The target is a DUF2914 domain-containing protein from Alteromonadaceae.

Target sequence: MRDLFKFIVNSVFIYTLLSLQLAHADIARSQLTSAIEAREPTDDLTDFVQGKAGEITTVYFFNHVTKMNGQTVVHKWFLNGEEKAVVQLPIGSDNWRTYSSKRLNSVLQGQWEVQVWVNNEQRQAHRFTFEIRD

Starting nanobody, numbered sequentially along the chain: QVKLEESGGGLVQAGGSLRLSCAASGSTIGIYDVGWFRQAPGKEREFVADINSGGTDIYYADSVKGRFTIYRDNYKNTVYLQMNSLKPEDTAVYYCNAGQESDAENYWGQGTQVTVSS

Structure prediction before any mutation:
Amino acid sequence: MRDLFKFIVNSVFIYTLLSLQLAHADIARSQLTSAIEAREPTDDLTDFVQGKAGEITTVYFFNHVTKMNGQTVVHKWFLNGEEKAVVQLPIGSDNWRTYSSKRLNSVLQGQWEVQVWVNNEQRQAHRFTFEIRD
Amino acid sequence: QVKLEESGGGLVQAGGSLRLSCAASGSTIGIYDVGWFRQAPGKEREFVADINSGGTDIYYADSVKGRFTIYRDNYKNTVYLQMNSLKPEDTAVYYCNAGQESDAENYWGQGTQVTVSS
């Protein structure tokens, strides 16, 4: 009984580690950024985005993917748990940079999440807060 | 690069209506997300309304929701703001703004004055 429990717990732990590694195998980089230049993000906003009431704040969620030619990356954007956008991003080679963006205005303040989906499986989620400061 | 020109402003009595136009030249408006902002004297510019390029995501400031309607006509290369039930507090210079998902640059028009008298 005790040895079977340790085997099951160890197997779940190893499977979980392998699953996490496989879930990120084809997504080499992911980054929330304020701008894309020459197909690369210019900064890393991490998890906090500040805007001004009289301006549009545009954020980009960037992925660099490998070994995914002919597949589609899907970005799903949520505000406070409500889905706001679903963006299909077809991948055109085995070394591909892609992104989607959101124009953030003052009525879109709150807790955002961008989910990365491949083959109807969620592979990543990135959360950030957007707020307006005068 | 796109160039934006607002029009349709003027003097109107409270309870009246105006339609603002944001006409684009140099590019098709259909590839842009377009928003309206306004600035009253002595105040900071504030968000009014926004419509994405596909026409499926539309947002309004709480102060105008139910009274203002943003819509696009890509054939006329123009985005409109229909403003109904106008109030003196809607008095401002109204600006349109255009941007793309793939570009951090935002383009602004020069503005059109709306004056609502009581």
């Amino acid at each position: 009984m005790r040895d079977l429990f340790k085997f099951i717990v160890n197997s779940v732990f190893i499977y979980t580690l392998l699953s996490l590694q496989l879930a990120h195998a084809d997504i080499a980089r992911s980054q929330l950024t304020s701008a894309i230049e020459a197909r690369e993000p210019t900064d890393d906003l991490t998890d906090f985005v500040q805007g001004k009431a009289g301006e549009i704040t545009t954020v980009y969620f960037f992925n660099h993917v490998t070994k995914m030619n002919g597949q589609t990356v899907v970005h799903k954007w949520f505000l406070n748990g409500e889905e706001k956008a679903v963006v299909q991003l077809p991948i055109g080679s085995d070394n591909w940079r892609t992104y989607s963006s959101k124009r953030l205005n003052s009525v879109l303040q709150g807790q955002w999440e961008v989910q990365v989906w491949v083959n109807n499986e969620q592979r990543q989620a990135h959360r950030f807060t957007f707020e307006i400061r005068d | 690069q796109v160039k934006l020109e607002e029009s349709g402003g003027g003097l109107v009595q409270a309870g009246g209506s105006l339609r603002l136009s944001c006409a684009a030249s140099g590019s098709t408006i259909g590839i842009y997300d377009v928003g309206w902002f306004r600035q009253a004297p002595g105040k900071e510019r504030e968000f009014v309304a926004d419509i994405n390029s596909g026409g499926t995501d539309i947002y309004y400031a709480d102060s105008v929701k139910g009274r203002f309607t943003i819509y696009r006509d890509n054939y006329k290369n123009t985005v409109y703001l229909q403003m109904n039930s106008l109030k003196p507090e809607d008095t401002a210079v109204y600006y349109c703004n255009a941007g793309q998902e793939s570009d951090a640059e935002n383009y602004w028009g020069q503005g059109t004055q709306v004056t609502v008298s009581s």

All structures and outcomes here come from a structural model, so they are plausible predictions that no measurement has checked.

## Design 1: positions 57 and 102

The starting nanobody, our first template, receives two edits: aspartate 57 to glutamate in CDR2 and serine 102 to phenylalanine in CDR3. Asp57 forms a salt bridge with target Lys102, while Ser102 only grazes target Tyr60 and Tyr99.

The pair is predicted to boost binding and becomes the template. Glu57 keeps the salt bridge, and Phe102 rests against target Tyr99 and Ser100, although binder Asp103 loses a backbone hydrogen bond to target Tyr60. The added packing may help, but so may the longer acid.

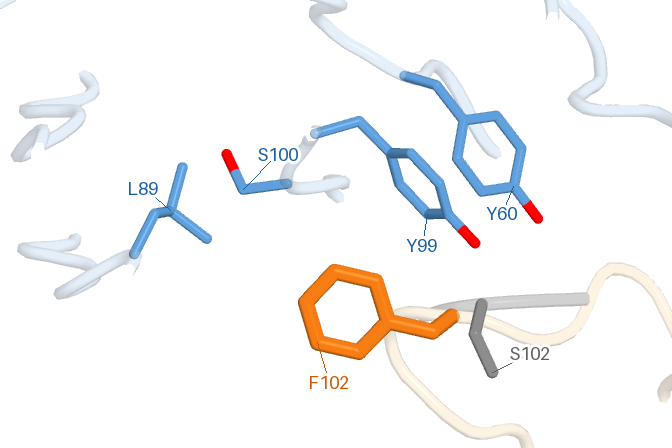
Serine 102 to phenylalanine, with the old side chain gray, the new one orange, and target Tyr60, Leu89, Tyr99 and Ser100 blue. In every panel, a dashed line is a polar contact in that particular model; the text counts only contacts that most of the models share.

## Design 2: positions 59 and 101

The edits are tyrosine 59 to glutamate and glutamate 101 to aspartate. Tyr59, in CDR2, lies against target Val107 and Leu108. Glu101, in CDR3, makes a backbone hydrogen bond to target Ser101.

This design comes out far behind in the prediction, with no reliable placement on the target. A charged group is probably a poor substitute for a ring against two hydrophobic loop residues, though shortening residue 101 could also contribute.

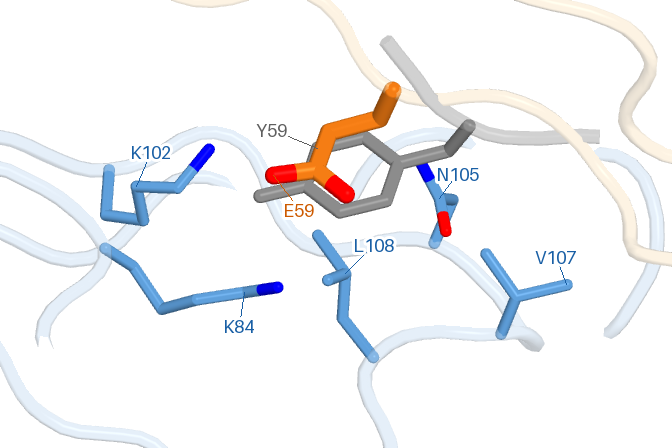
Tyrosine 59 to glutamate, near target Asn105, Val107 and Leu108.

## Design 3: position 99

The only edit is glycine 99 to asparagine, in CDR3. Gly99 makes just a glancing contact with target Arg103.

The change is predicted to be very damaging, and the model cannot settle on a complex. Glycine has no side chain and allows unusual backbone angles, so asparagine may crowd the site or reshape the loop in this template.

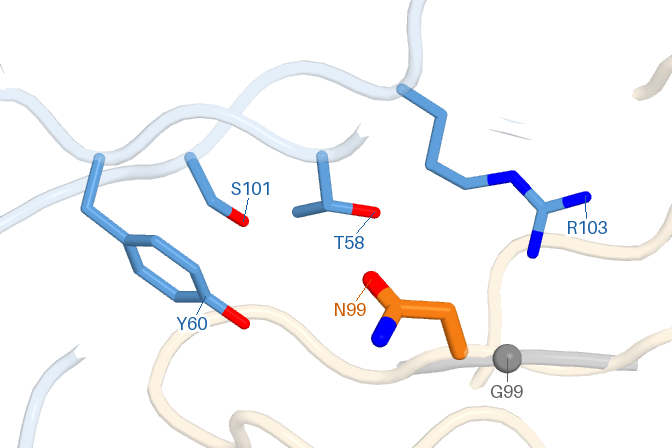
Glycine 99 to asparagine, with target Thr58, Tyr60, Ser101 and Arg103.

## Design 4: positions 57 and 97

This design combines glutamate 57 to glutamine with asparagine 97 to aspartate. Glu57 pairs with target Lys102, and Asn97, at the base of CDR3, hydrogen bonds to target Arg103.

Together they are predicted to diminish binding sharply, leaving no trustworthy pose. Neutral glutamine cannot form the salt bridge. Aspartate might seem to suit an arginine, but binder Asp33 and Asp50 already attend this one, and more negative charge could repel them. Either edit may be responsible.

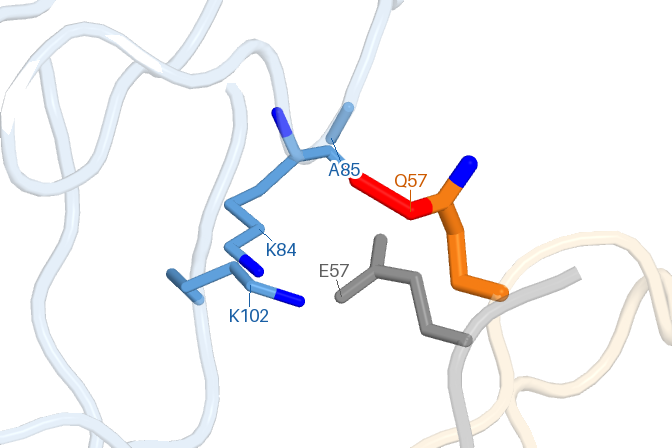
Glutamate 57 to glutamine, with target Lys84, Ala85 and Lys102.

## Design 5: position 99

The edit is glycine 99 to leucine, at the residue that just brushes target Arg103.

Leucine is predicted to be very harmful, and no dependable complex emerges. Its bulk may be hard to accommodate, and its hydrocarbon side chain offers the arginine no hydrogen bond.

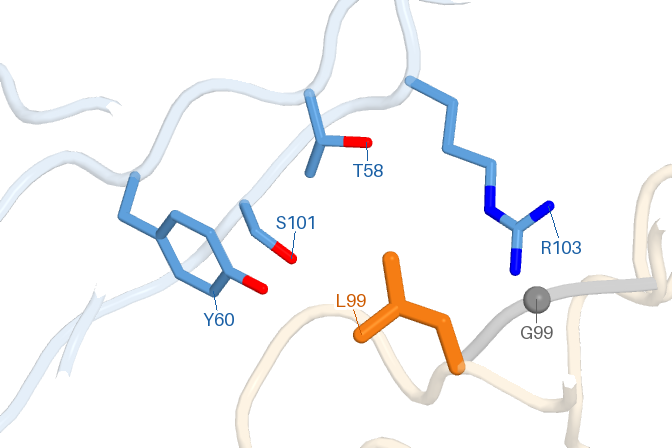
Glycine 99 to leucine, with target Thr58, Tyr60, Ser101 and Arg103.

## Design 6: positions 59 and 102

Tyrosine 59 to glycine accompanies phenylalanine 102 to tyrosine. Tyr59 covers target Val107 and Leu108, and Phe102 leans on target Tyr99 and Ser100.

Predicted binding falls steeply, and the nanobody's placement becomes uncertain. Removing the whole side chain at 59 is the likelier cause, since it abandons hydrophobic packing, but the added hydroxyl at 102 cannot be ruled out.

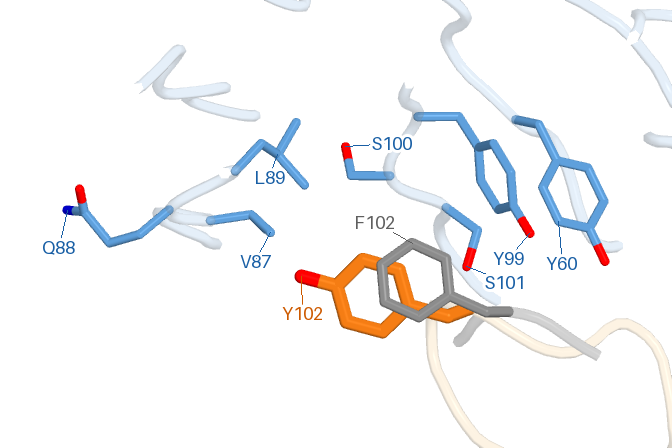
Phenylalanine 102 to tyrosine, near target Tyr60, Leu89, Tyr99 and Ser100.

## Design 7: position 34

The edit is valine 34 to threonine, in CDR1. Val34 has only marginal contact with target Arg103.

Threonine is predicted to be advantageous, and this design becomes the template. Thr34 is just as peripheral, so the contacts do not explain the gain. Exchanging a methyl for a hydroxyl might act indirectly, through the nanobody's own structure.

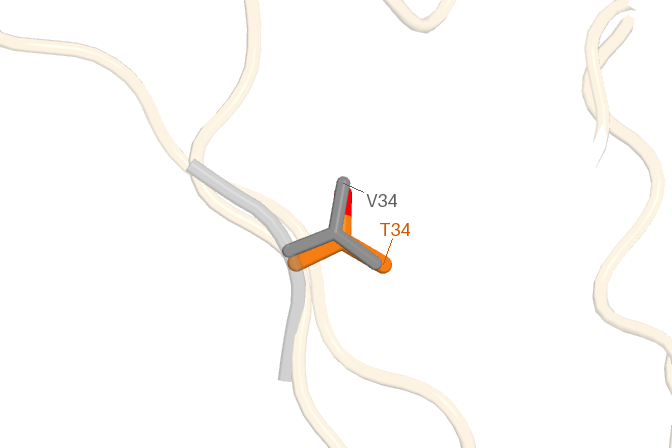
Valine 34 to threonine, with no target residue near enough to be drawn.

## Design 8: positions 31 and 104

The edits are isoleucine 31 to serine in CDR1 and alanine 104 to phenylalanine in CDR3. Ile31 has no consistent contact with the target, and Ala104 skims target Tyr60.

The pair is predicted to be tolerated, with essentially no change, so the template stays. Ser31 also lacks a steady partner. Phe104 nestles against target Ala35, Ile36 and Tyr60, and binder Glu101 now contacts target Tyr99. The extra packing may be worth little, or the edit at 31 may offset it.

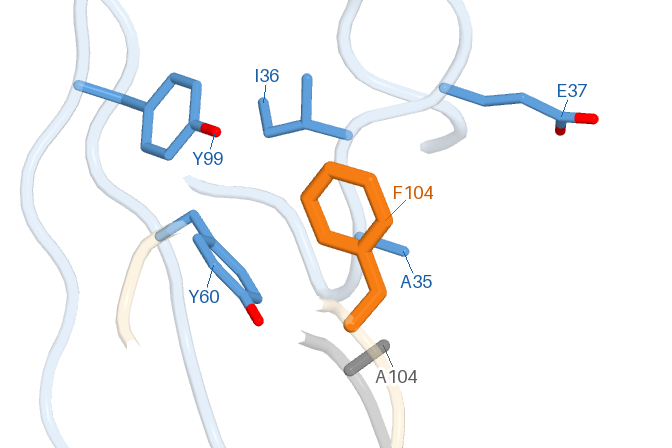
Alanine 104 to phenylalanine, with target Ala35, Ile36, Glu37 and Tyr60.

## Design 9: positions 59 and 101

Here tyrosine 59 to glutamine joins glutamate 101 to glycine. Tyr59 sits on target Val107 and Leu108, while Glu101 makes backbone hydrogen bonds to target Tyr60 and Ser101.

The prediction puts this design far behind, without a credible pose. Glutamine probably covers the hydrophobic patch poorly, and glycine may loosen CDR3. Every replacement of Tyr59 so far accompanies a collapse, which suggests that the ring matters, although none is tested alone.

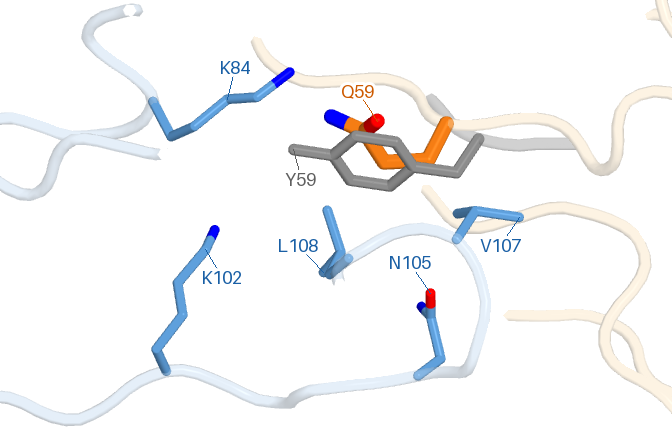
Tyrosine 59 to glutamine, near target Asn105, Val107 and Leu108.

## Design 10: positions 50 and 57

Both edits lie in CDR2: aspartate 50 to tryptophan and glutamate 57 to glutamine. The old residues form salt bridges with target Arg103 and Lys102, respectively.

The combination is predicted to be severely damaging, and the model finds no convincing arrangement. Both basic residues lose an acidic partner, and tryptophan may also be too large for the space beside the arginine.

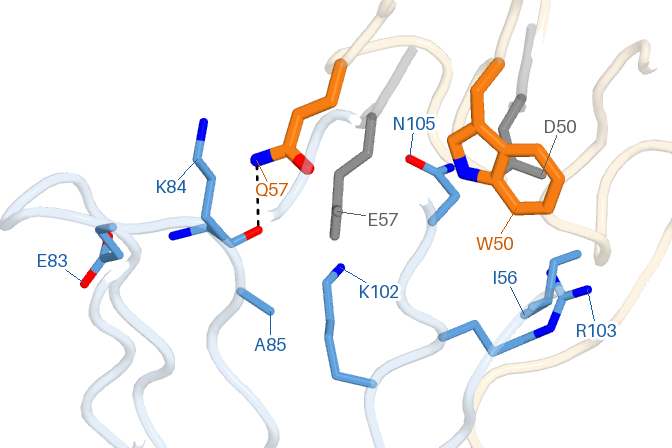
Aspartate 50 to tryptophan and glutamate 57 to glutamine, near target Lys102, Arg103 and Asn105.

## Design 11: positions 57 and 106

The edits are glutamate 57 to arginine and asparagine 106 to valine. Glu57 pairs with target Lys102. Asn106, in CDR3, touches target Ile56 and hydrogen bonds to target Arg103.

These edits are predicted to diminish binding greatly, with no reliable pose to inspect. Arginine would put positive charge beside a lysine, and valine's side chain cannot hydrogen bond. Either loss could account for the result.

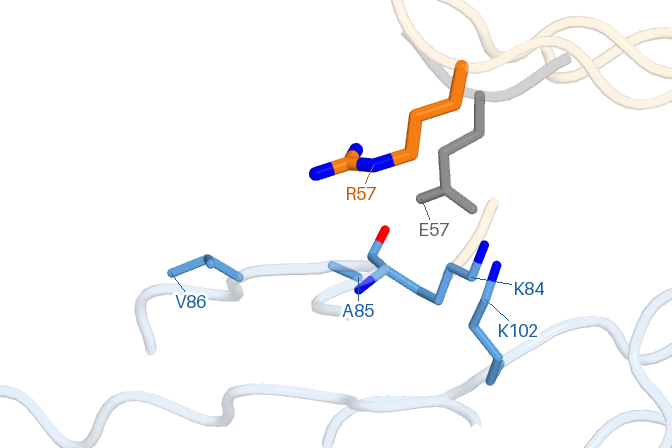
Glutamate 57 to arginine, with target Lys84, Ala85, Val86 and Lys102.

## Design 12: positions 99 and 104

CDR3 receives glycine 99 to threonine and alanine 104 to histidine. Gly99 lightly touches target Arg103, and Ala104 lightly touches target Tyr60.

This design comes out ahead in the prediction and becomes the template. Thr99 hydrogen bonds to target Arg103, and His104 rests on target Ala35. Binder Asp50 gains packing against that arginine, while binder Tyr59 loses its packing on target Val107. Position 99 can therefore accept a side chain. Threonine's compact shape and hydroxyl may suit it, though His104 could share the credit.

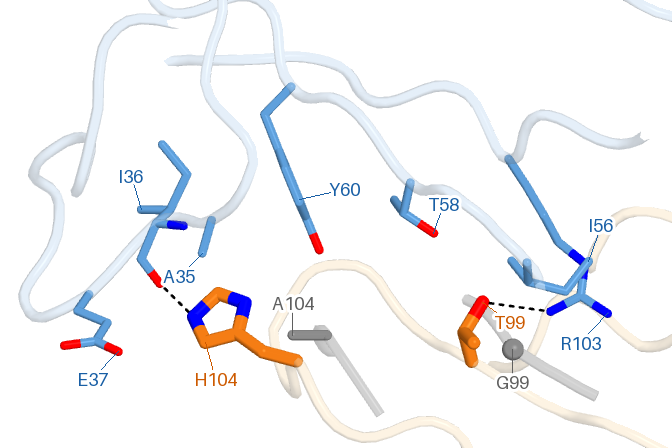
Glycine 99 to threonine and alanine 104 to histidine, with target Ala35, Thr58, Tyr60 and Arg103.

## Design 13: positions 102 and 104

The edits are phenylalanine 102 to leucine and histidine 104 to asparagine. Phe102 lies against target Tyr99, and His104 against target Ala35.

The pair is predicted to be helpful, and both edits enter the template. Leu102 only grazes target Tyr99, while Asn104 keeps the contact with target Ala35. Elsewhere, binder Asp50 gains a hydrogen bond to target Asn105, and binder Glu101 packs against target Ser101. Smaller side chains may let the rest of the interface settle more closely.

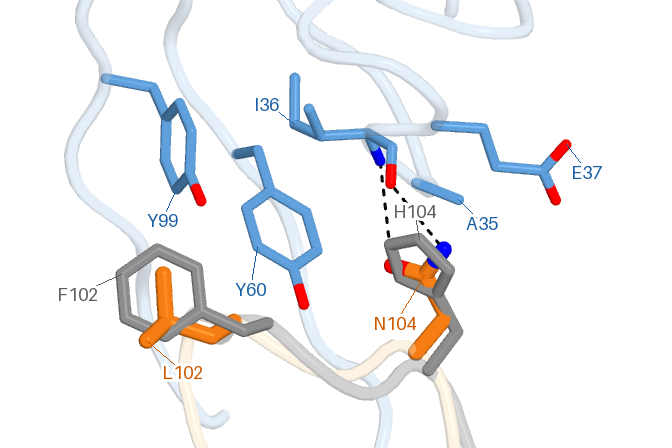
Phenylalanine 102 to leucine and histidine 104 to asparagine, with target Ala35, Ile36, Tyr60 and Tyr99.

## Design 14: positions 99 and 102

Threonine 99 to asparagine comes with leucine 102 to phenylalanine. Thr99 hydrogen bonds to target Arg103, and Leu102 brushes target Tyr99.

The edits are predicted to be harmful, so the template is kept. Asn99 hydrogen bonds to target Thr58 and Arg103, and Phe102 packs against target Tyr99, but binder Asp50 loses its bond to target Asn105. Local gains may come at the expense of fit elsewhere. Unlike in design 3, Asn99 allows a defined pose, so its effect seems to depend on the surrounding sequence.

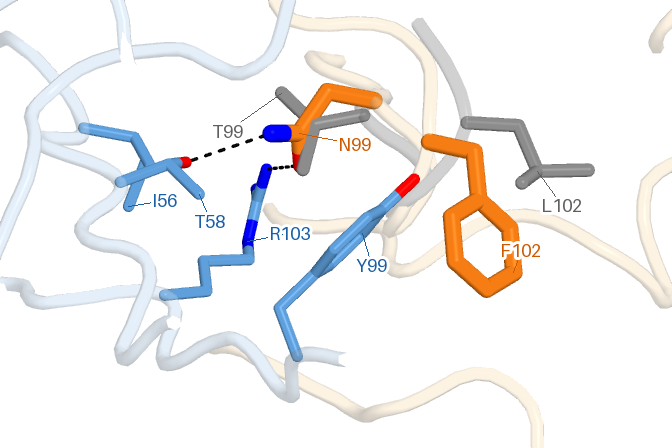
Threonine 99 to asparagine and leucine 102 to phenylalanine, with target Ile56, Thr58, Tyr99 and Arg103.

## Design 15: positions 102 and 104

The edits are leucine 102 to phenylalanine and asparagine 104 to phenylalanine. Leu102 skims target Tyr99, and Asn104 sits against target Ala35.

This design comes out behind in the prediction and is set aside. Phe102 meets target Tyr99, and Phe104 spreads over target Ala35, Ile36 and Tyr60. However, binder Asp50 loses its bond to target Asn105, and binder Glu101 its packing on target Ser101. The Asp50 bond also disappears in design 14, so their shared Phe102 is a plausible culprit.

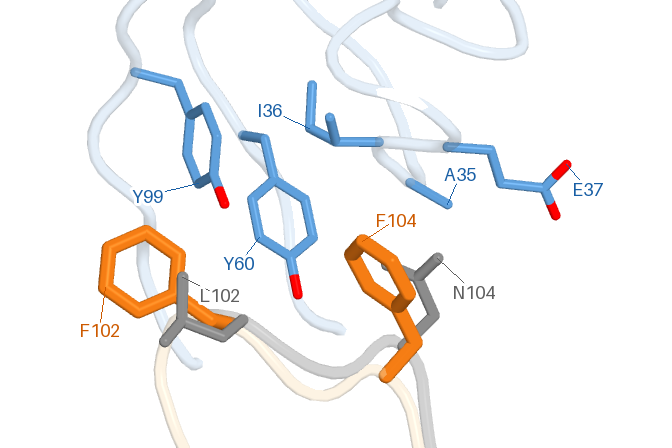
Leucine 102 to phenylalanine and asparagine 104 to phenylalanine, with target Ala35, Ile36, Tyr60 and Tyr99.

## The best design and what the target favors

Design 13 is the overall best, far ahead of the start in the prediction and with a confidently modelled interface. It carries Thr34, Glu57, Thr99, Leu102 and Asn104.

Final sequence: QVKLEESGGGLVQAGGSLRLSCAASGSTIGIYDTGWFRQAPGKEREFVADINSGGTEIYYADSVKGRFTIYRDNYKNTVYLQMNSLKPEDTAVYYCNATQELDNENYWGQGTQVTVSS

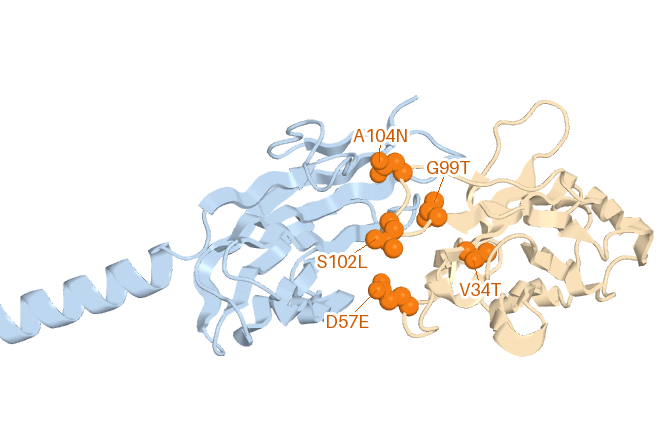
The final complex, with the target pale blue, the binder pale orange and side chains that differ from the start as orange spheres.

The predictions favor acidic and polar partners for the target's basic strand residues. Target Arg103 takes a salt bridge from binder Asp50, hydrogen bonds from binder Asn97 and Thr99, and packing from binder Asp33. Target Lys102 is best met by an acid at binder position 57.

On the flanking target loops, the predictions favor aromatic cover: binder Tyr59 on target Val107 and Leu108, and binder Phe47 on target Asn105 and Val107. Binder Phe37 covers target Gly54 to Ile56, and binder Arg45 hydrogen bonds to the backbone of target Gly54, though these framework residues are never varied.

Elsewhere in the binder, the predictions favor threonine at 34, retaining Glu101, and moderately sized leucine and asparagine at 102 and 104. They argue against removing the acids at 50 and 57, replacing Tyr59, putting leucine or asparagine at 99, or adding rings to the final CDR3 just to gain contact. Most of these preferences rest on paired edits, so they hold more firmly for the combinations than for any single residue.